Tuning a nanobody against a Sigma-70-like protein

The starting design is a nanobody (VHH) modelled against a helical surface of a Sigma-70-like protein from Dinghuibacter.

Target sequence: MHAIDLEPCVPGEIAADLDLIKRLQRKDLLAYRELIERYYSFVYMMALTLHRDETVADQYVLELFTHAWNHASGMTARGSLRSYFFKLIYAKYQRYVSMLPTIKEMV

Starting nanobody: QVQLVESGGGLVQAEGSLRLSCLVSGDVSDNVILGWYRQAPGKQREFVARILFFGFELYADSVRGRFTISKDNSKKTLYLQMGSLQPEDTAVYYCRLVSDEEYWGQGTQVTVSS

Folding the sequences together gives this model.
């Protein structure tokens, strides 16, 4: 398990991401393995930071990479895969937050 | 309900090998994360290995190169092949499954004698 890389986006990342997306759209299993290898730590560590729970972080990994595989055929390139995963993490986290009870609603 | 049953633990000499098995039963999809954890006496439970969707494997640094995780979906069984065993590998080994919930087995004892 690797620490989160805090470096800024490197110049070649978008071109490499576009190649991965095209290959994923053809259901290339090697591309999926490369996707997980490159982005697993980002997804896991972001979720762990947000939830402080290893099981929830594993559930993010399972859901988000499954989503990427299942929906790659309909995906259009709109930026980096880092941004793609960040948006998925944020959307899932916001749904979680919206379901938390408040003290006023519980009373 | 999902159940995990470990087997294959035992006593083995240093530098020896052992293969652990974890039978997964119940209604669970193949789209899960499976893993092995271990707990030595007086220590916290620690990560050993996990295997993700499509067989992507992750290992703790302390076991990388010596242990191999694998699964057989047709047999619903998770494996941990342990080689070059050392006394420091002595622990109770637990199988773990993550889906929408978390499940643990009861554990199997591995003892490595010098």
């Amino acid at each position: 398990m690797h620490a989160i890389d805090l470096e800024p986006c490197v110049p070649g990342e978008i071109a490499a991401d576009l190649d991965l997306i095209k290959r994923l759209q053809r259901k290339d299993l090697l591309a999926y393995r490369e996707l997980i290898e490159r982005y697993y730590s980002f997804v896991y560590m972001m979720a762990l930071t947000l939830h402080r729970d290893e099981t929830v972080a594993d559930q993010y990994v399972l859901e988000l990479f499954t989503h990427a595989w299942n929906h790659a055929s309909g995906m259009t390139a709109r930026g980096s895969l880092r941004s793609y995963f960040f948006k998925l993490i944020y959307a899932k986290y916001q749904r979680y937050v919206s379901m938390l009870p408040t003290i006023k609603e519980m009373v | 309900q999902v159940q995990l049953v470990e087997s294959g633990g035992g006593l083995v000499q240093a530098e020896g090998s052992l293969r652990l098995s974890c039978l997964v039963s119940g209604d669970v999809s193949d789209n899960v994360i499976l893993g092995w954890y271990r707990q030595a006496p007086g220590k916290q439970r620690e990560f050993v290995a996990r295997i993700l969707f499509f067989g992507f494997e992750l290992y703790a640094d302390s076991v990388r190169g010596r242990f191999t995780i694998s699964k057989d979906n047709s047999k619903k069984t998770l494996y941990l092949q342990m080689g070059s065993l050392q006394p420091e590998d002595t622990a109770v080994y637990y199988c773990r499954l993550v889906s929408d919930e978390e499940y643990w087995g009861q554990g199997t004892q591995v003892t490595v004698s010098s």

Numbering runs sequentially along each chain, without an antibody scheme. The nanobody's CDR2 lays hydrophobic side chains across target L29, Y32, R33, I36, E37 and Y40. Its R50 and R96 form salt bridges with target D58, CDR3 runs past target T55 and Q59, and CDR1 reaches target V61, L62 and T66.

All structures and binding outcomes here come from computation, and none has been measured. Each round makes substitutions in the nanobody and compares the result with the baseline, the top-ranked design at that point.

1. Q: What does L58->I do in CDR2? A: Predicted binding is essentially unchanged, so the baseline stays. Isoleucine rests against target Y40 just as leucine does, which suggests that this contact is indifferent to where the side chain branches.

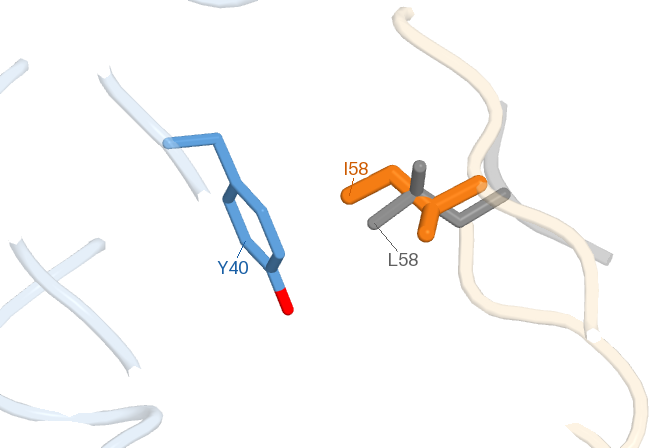
L58->I beside target Y40, with the old side chain gray, the new one orange and target residues blue, as in all the close-ups. Throughout, dashed lines are the polar contacts of just the one model drawn; the text counts only contacts that most of the models share.

2. Q: How does V32->S + F56->G + S99->L fare, with a substitution in each CDR? A: It comes out far behind in the prediction and is dropped. The model cannot place this variant reliably. Glycine removes the ring that covers target R33, I36 and E37, a plausible cost, but the other substitutions may contribute. In the baseline, binder V32 only grazes target L62, and S99 hydrogen-bonds to target Q59 through backbone.

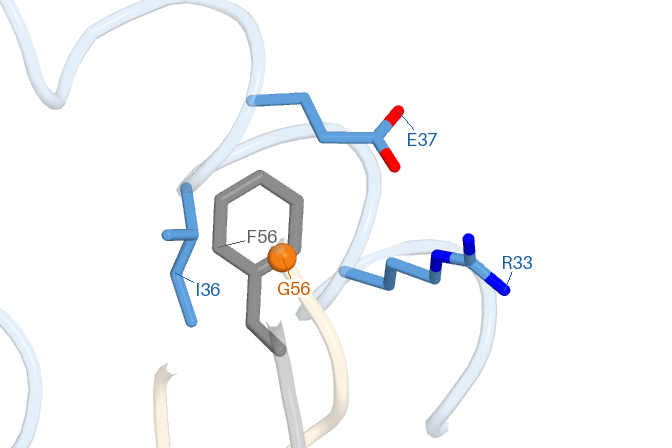
The F56->G site with target R33, I36 and E37.

3. Q: What about R50->W, at the start of CDR2? A: Predicted binding is much weaker, and the baseline holds. The arginine hydrogen-bonds to target Y40 and pairs with the negative charge of target D58. Tryptophan is bulky and neutral, so it cannot replace that salt bridge, which may be why no dependable pose emerges.

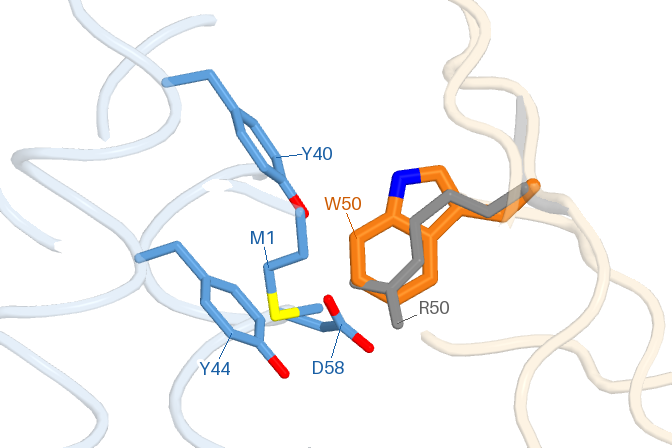
R50->W laid onto the earlier design's pose, with target Y40, Y44 and D58.

4. Q: What happens with F54->V in CDR2? A: It is predicted to improve binding and becomes the baseline. Phenylalanine lies against target L29 and Y32, while valine keeps only the Y32 contact. However, binder positions 54 and 55 gain backbone hydrogen bonds to target R33, and binder N31 settles against target T66. Removing the ring seems to let the loop sit more closely.

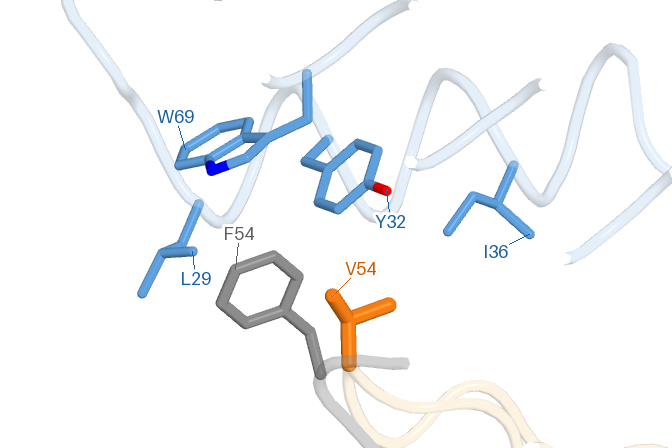
F54->V among target L29, Y32, I36 and W69.

5. Q: Where does F53->N + F56->S + S99->I land, across CDR2 and CDR3? A: It ranks far worse, with no trustworthy pose, and is set aside. In the baseline, binder F53 touches target Y32 and L62, and F56 covers target I36, E37 and Y40. Small polar residues would probably leave that surface poorly covered, though their effect cannot be separated from that of replacing S99, beside target Q59.

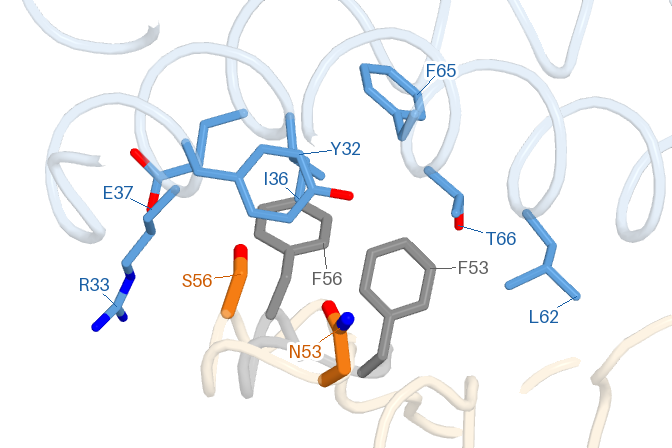
F56->S and F53->N near target Y32, I36, E37 and L62.

6. Q: What is the effect of E102->S in CDR3? A: It is expected to reduce affinity, so glutamate stays. Glutamate both leans on target T55 and hydrogen-bonds to it, whereas serine seems too short to do more than brush it. Binder R96 picks up contact with that threonine, but binder N31 loosens against target T66, and binder G55 loses its backbone bond to target R33.

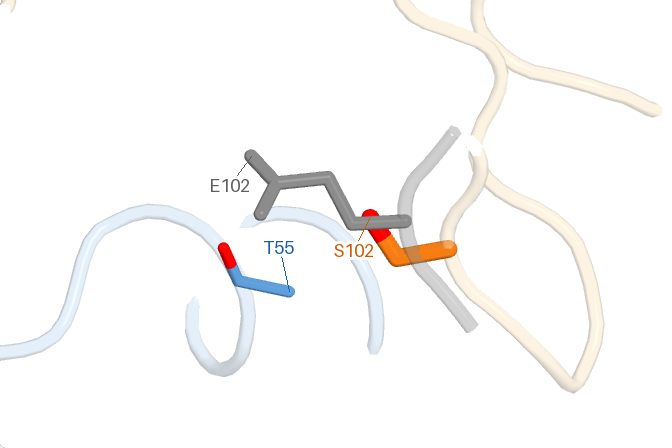
E102->S next to target T55.

7. Q: How does R50->G compare in CDR2? A: This variant falls far behind in the prediction and is discarded. The links to target Y40 and D58 vanish, and the nanobody adopts a different pose, with the glycine just skimming target L62. Since both tryptophan and glycine do badly, arginine's charge and hydrogen bonding probably matter more than size alone.

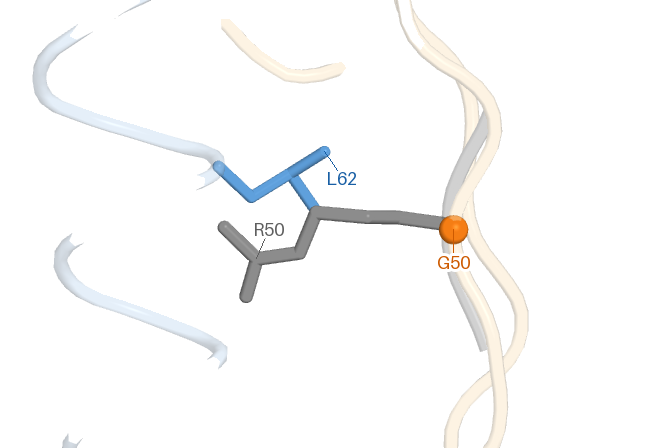
R50->G near target L62, with the old binder laid onto the new pose.

8. Q: What comes of G55->D + F56->Y + L58->V, all in CDR2? A: The trio comes out ahead in the prediction, and all three are carried forward. Tyrosine keeps the ring's contacts with target I36, E37 and Y40, and valine still meets target Y40. The new aspartate has no lasting contact, giving up glycine's backbone bond to target R33. Elsewhere, binder V54 now rests on target R33, and the nanobody's framework Y37 hydrogen-bonds to target E54. No single substitution can take the credit.

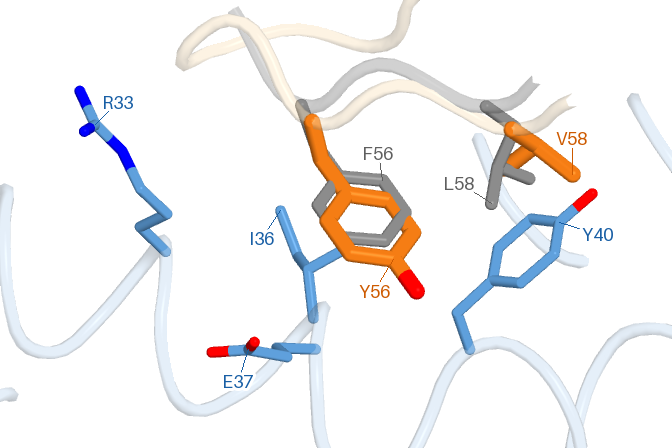
F56->Y and L58->V with target R33, I36, E37 and Y40.

9. Q: And F53->L, also in CDR2? A: Predicted binding is stronger, making this the new baseline. Phenylalanine lies against target Y32, while leucine instead contacts target I36 and L62. A flexible, branched side chain probably fits between those aliphatic residues more easily than a flat ring.

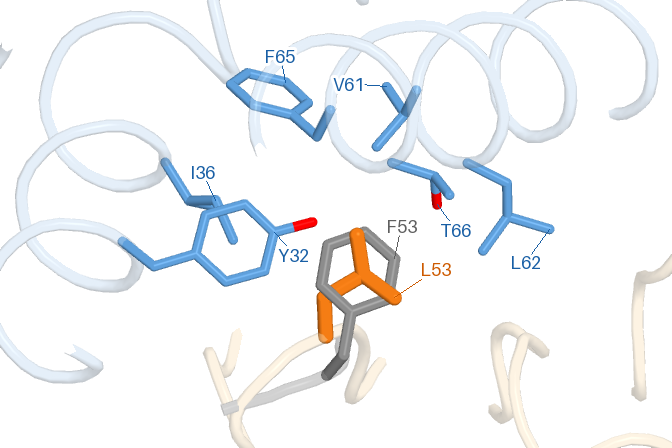
F53->L among target Y32, I36, L62 and F65.

10. Q: What does I33->V do in CDR1? A: It is expected to enhance affinity and joins the baseline. Valine, one carbon smaller, keeps the contacts with target D58 and L62 but lets go of target V61, which binder L52 now touches. The trim may give neighbouring side chains room to fit together.

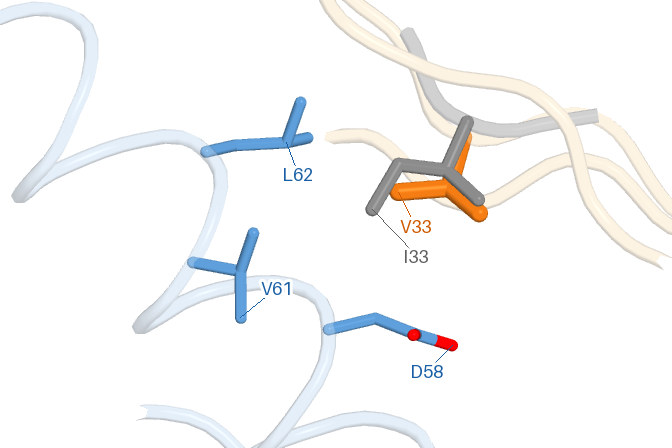
I33->V facing target D58, V61 and L62.

11. Q: How does L52->Y fare in CDR2? A: It ranks worse, and leucine is retained. Tyrosine keeps leucine's contacts with target Y40 and V61, presses against target D58, and adds hydrogen bonds to target Y40 and D58. Yet binder L53 loses the contact it has by now made with target F65. The larger ring may disturb the local fit by more than its new bonds repay.

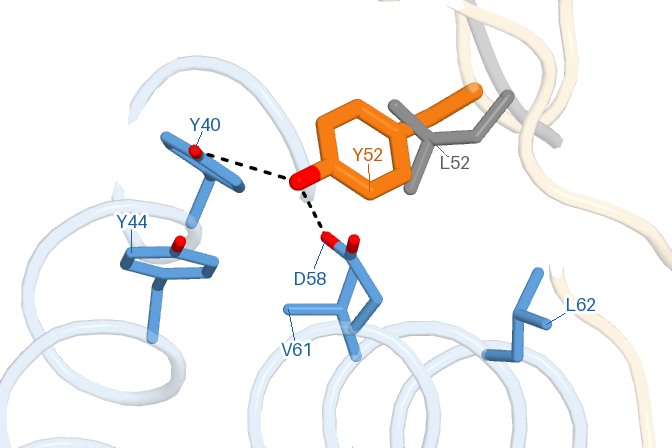
L52->Y with target Y40, Y44, D58 and V61.

12. Q: What about R50->L + R96->I + V98->L, spanning CDR2 and CDR3? A: The set is predicted to impair binding severely and is not kept. No reliable pose is found. Both salt bridge partners of target D58 are gone, along with the groups that hydrogen-bond to target Y40, Y44 and T55. Rounds 3 and 7 suggest that losing R50 could be enough, so we learn little about R96 itself, or about V98, which lies along target T55, D58 and Q59.

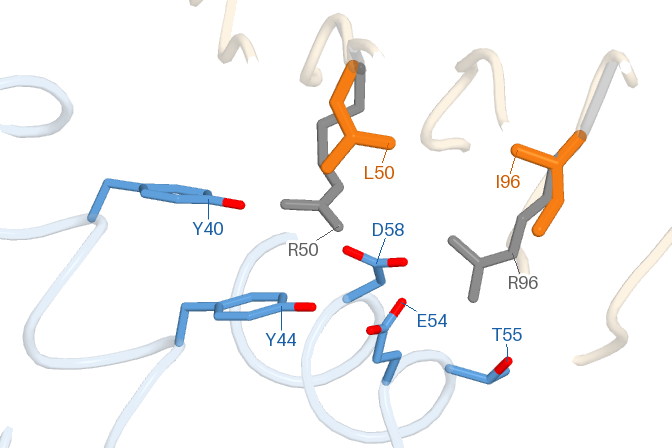
R50->L and R96->I laid onto the earlier design's pose, with target Y40, Y44, T55 and D58.

13. Q: What follows from L52->M + V54->D + S99->T in CDR2 and CDR3? A: Predicted binding is far weaker, so the baseline stands. The pose shifts: methionine leaves target Y40 and V61 for L62, and threonine loses serine's backbone bond to target Q59. Aspartate forms a salt bridge with target R33, and binder L53 reaches target Y32 and W69, but the hydrogen bonds to target T66 and E54 disappear. An attractive new charge pair need not mean a better interface, although which substitution causes the shift is unclear.

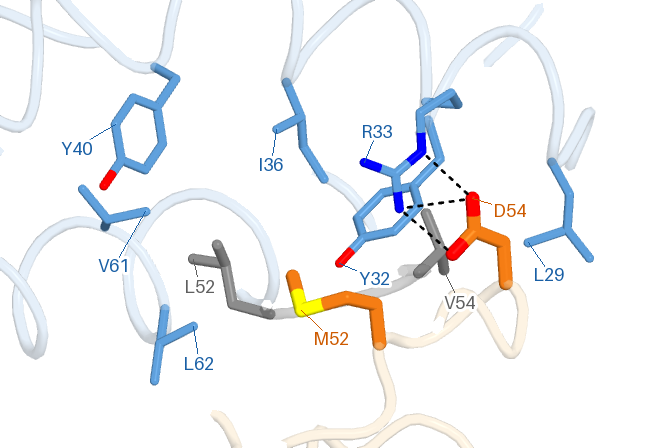
V54->D and L52->M near target Y32, R33, Y40, V61 and L62.

14. Q: What is the result of V54->S in CDR2? A: The prediction is about level, and valine stays. Serine gives up target Y32 but remains against target R33 and makes a backbone hydrogen bond to it, while binder L52 slips off target V61. Apparently this position does not need a hydrophobic side chain.

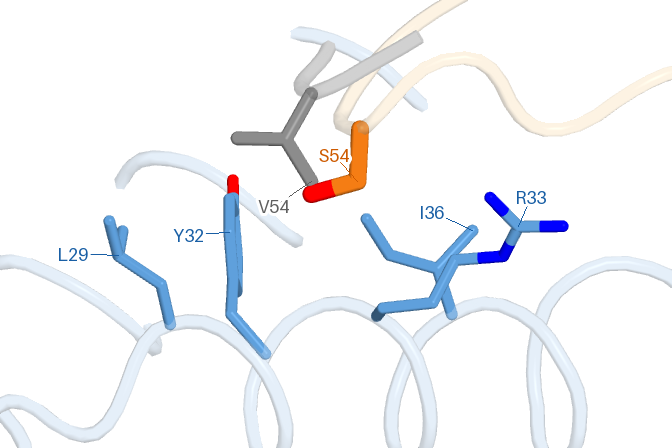
V54->S beside target Y32, R33 and I36.

15. Q: How does L53->F do in the current CDR2? A: It comes out behind in the prediction, so leucine remains. Leucine nestles among target I36, L62 and F65, whereas the ring only grazes target Y32. This mirrors round 9 and supports the idea that shape matters here, beyond hydrophobicity.

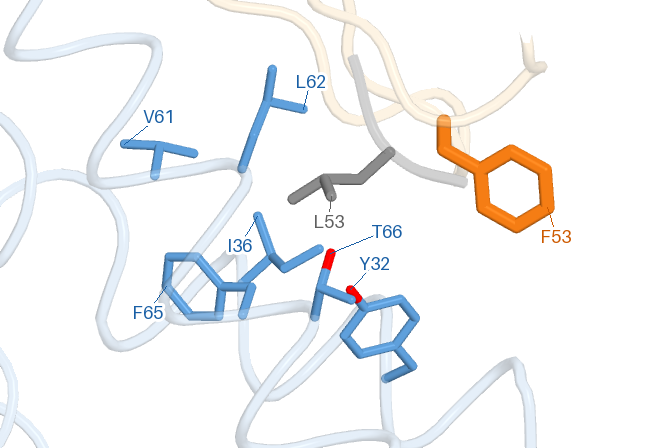
L53->F among target Y32, I36, L62 and F65.

16. Q: Where does L52->T + V54->L + Y56->T leave CDR2? A: It ranks much worse and is dropped, with the model unable to settle on a pose. The threonines replace the leucine at target Y40 and V61 and the ring over target I36, E37 and Y40. Lost hydrophobic coverage is a reasonable guess, but the longer side chain beside target Y32 and R33 could also contribute.

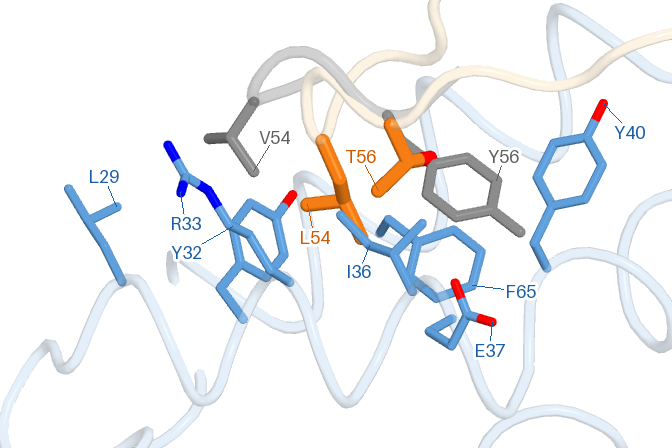
V54->L and Y56->T laid onto the earlier design's pose, with target Y32, R33, I36, E37 and Y40.

17. Q: What does R50->Y + L52->G + Y56->F do to the same loop? A: It is expected to reduce affinity sharply, and the baseline is unchanged. The variant has no convincing placement. Tyrosine cannot supply arginine's charge to target D58, and glycine leaves no side chain for target Y40 and V61. Phenylalanine occupies position 56 in earlier baselines, so it seems the least likely cause.

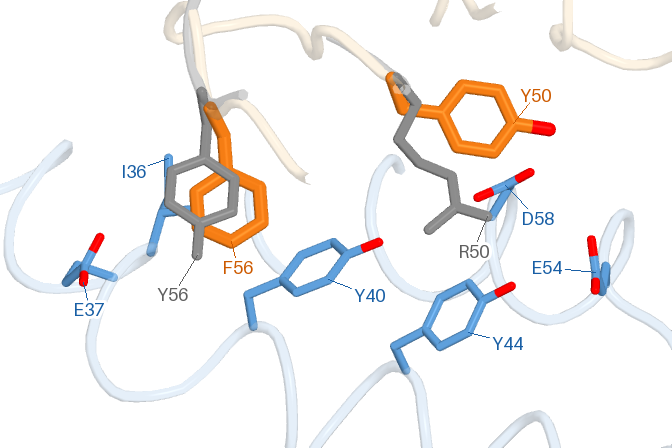
R50->Y and Y56->F laid onto the earlier design's pose, with target I36, E37, Y40, Y44 and D58.

18. Q: What happens with E101->S in CDR3? A: Predicted binding hardly moves, and the substitution is not adopted. Both residues make only glancing contact with target Q59. Compare round 6, where the same swap next door removes a hydrogen bond: this glutamate seems to have little part in the interface.

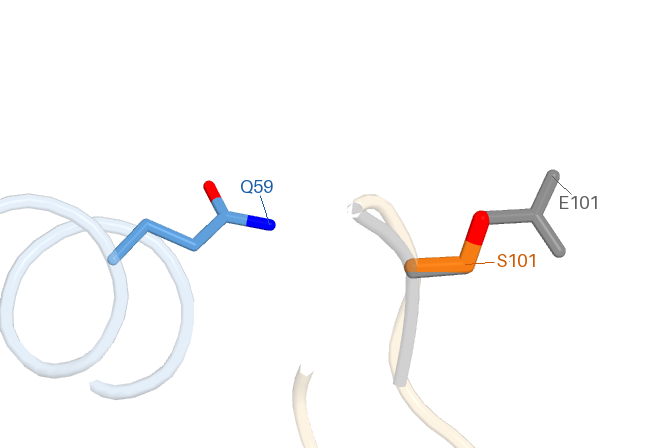
E101->S near target Q59.

19. Q: How does V54->I compare in CDR2? A: It ranks about the same, so valine is kept. Isoleucine holds on to target Y32 and R33, reaches target I36 and makes a backbone bond to target R33. The contacts do not explain why these additions bring no clear gain.

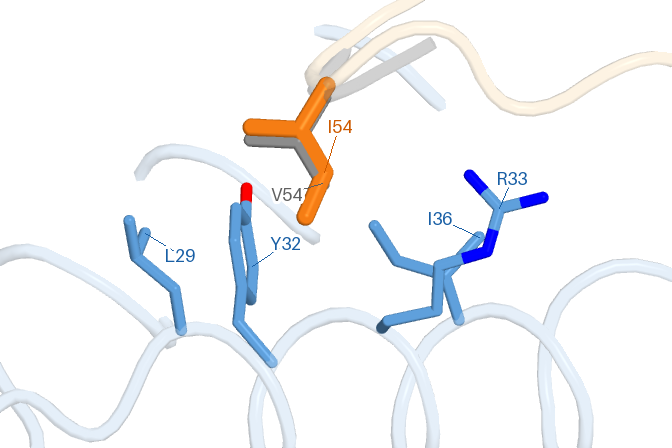
V54->I with target Y32, R33 and I36.

The best design overall is the baseline from round 10, carrying I33->V + F53->L + F54->V + G55->D + F56->Y + L58->V. It ranks far better than the start, and its interface is predicted with confidence.

Final nanobody: QVQLVESGGGLVQAEGSLRLSCLVSGDVSDNVVLGWYRQAPGKQREFVARILLVDYEVYADSVRGRFTISKDNSKKTLYLQMGSLQPEDTAVYYCRLVSDEEYWGQGTQVTVSS

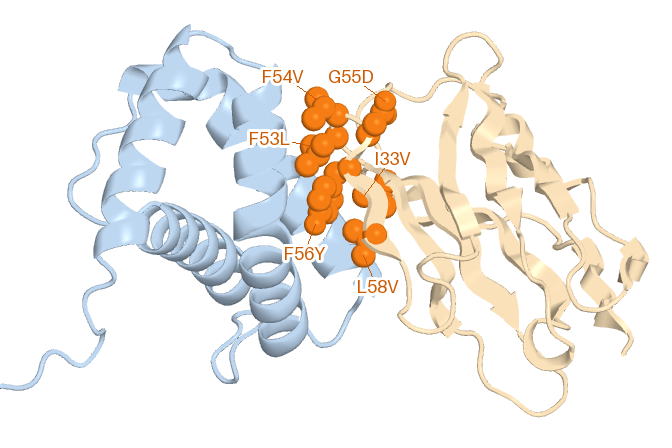
The whole final complex, with the target pale blue, the binder pale orange and side chains that differ from the start shown as orange spheres.

So what does this target want? First, the predictions favor polar partners around target D58. Binder R50 has the clearest support, pairing with that aspartate and hydrogen-bonding to target Y40 and Y44. Binder R96 shares the salt bridge, though it is never changed alone, and E102 offers the reach to bond with target T55. Hydrogen bonds from binder N31 to target T66, from binder Y37 to target E54, and backbone bonds between CDR3 and target Q59 complete the network.

Second, they favor modest aliphatic side chains in the hydrophobic part: leucine at binder 53 for target I36, L62 and F65, leucine at 52 for target Y40 and V61, and valine at 33 for target D58 and L62. Every baseline keeps an aromatic ring at binder 56, over target I36 and E37, although its removal is only tried in combinations. There is latitude at binder 54 (valine, serine or isoleucine), 58 (leucine, isoleucine or valine) and 101 (glutamate or serine).

The predictions argue against replacing R50, shortening E102 to serine, and placing aromatic rings at binder 52, 53 or 54, even when a larger side chain brings extra contacts.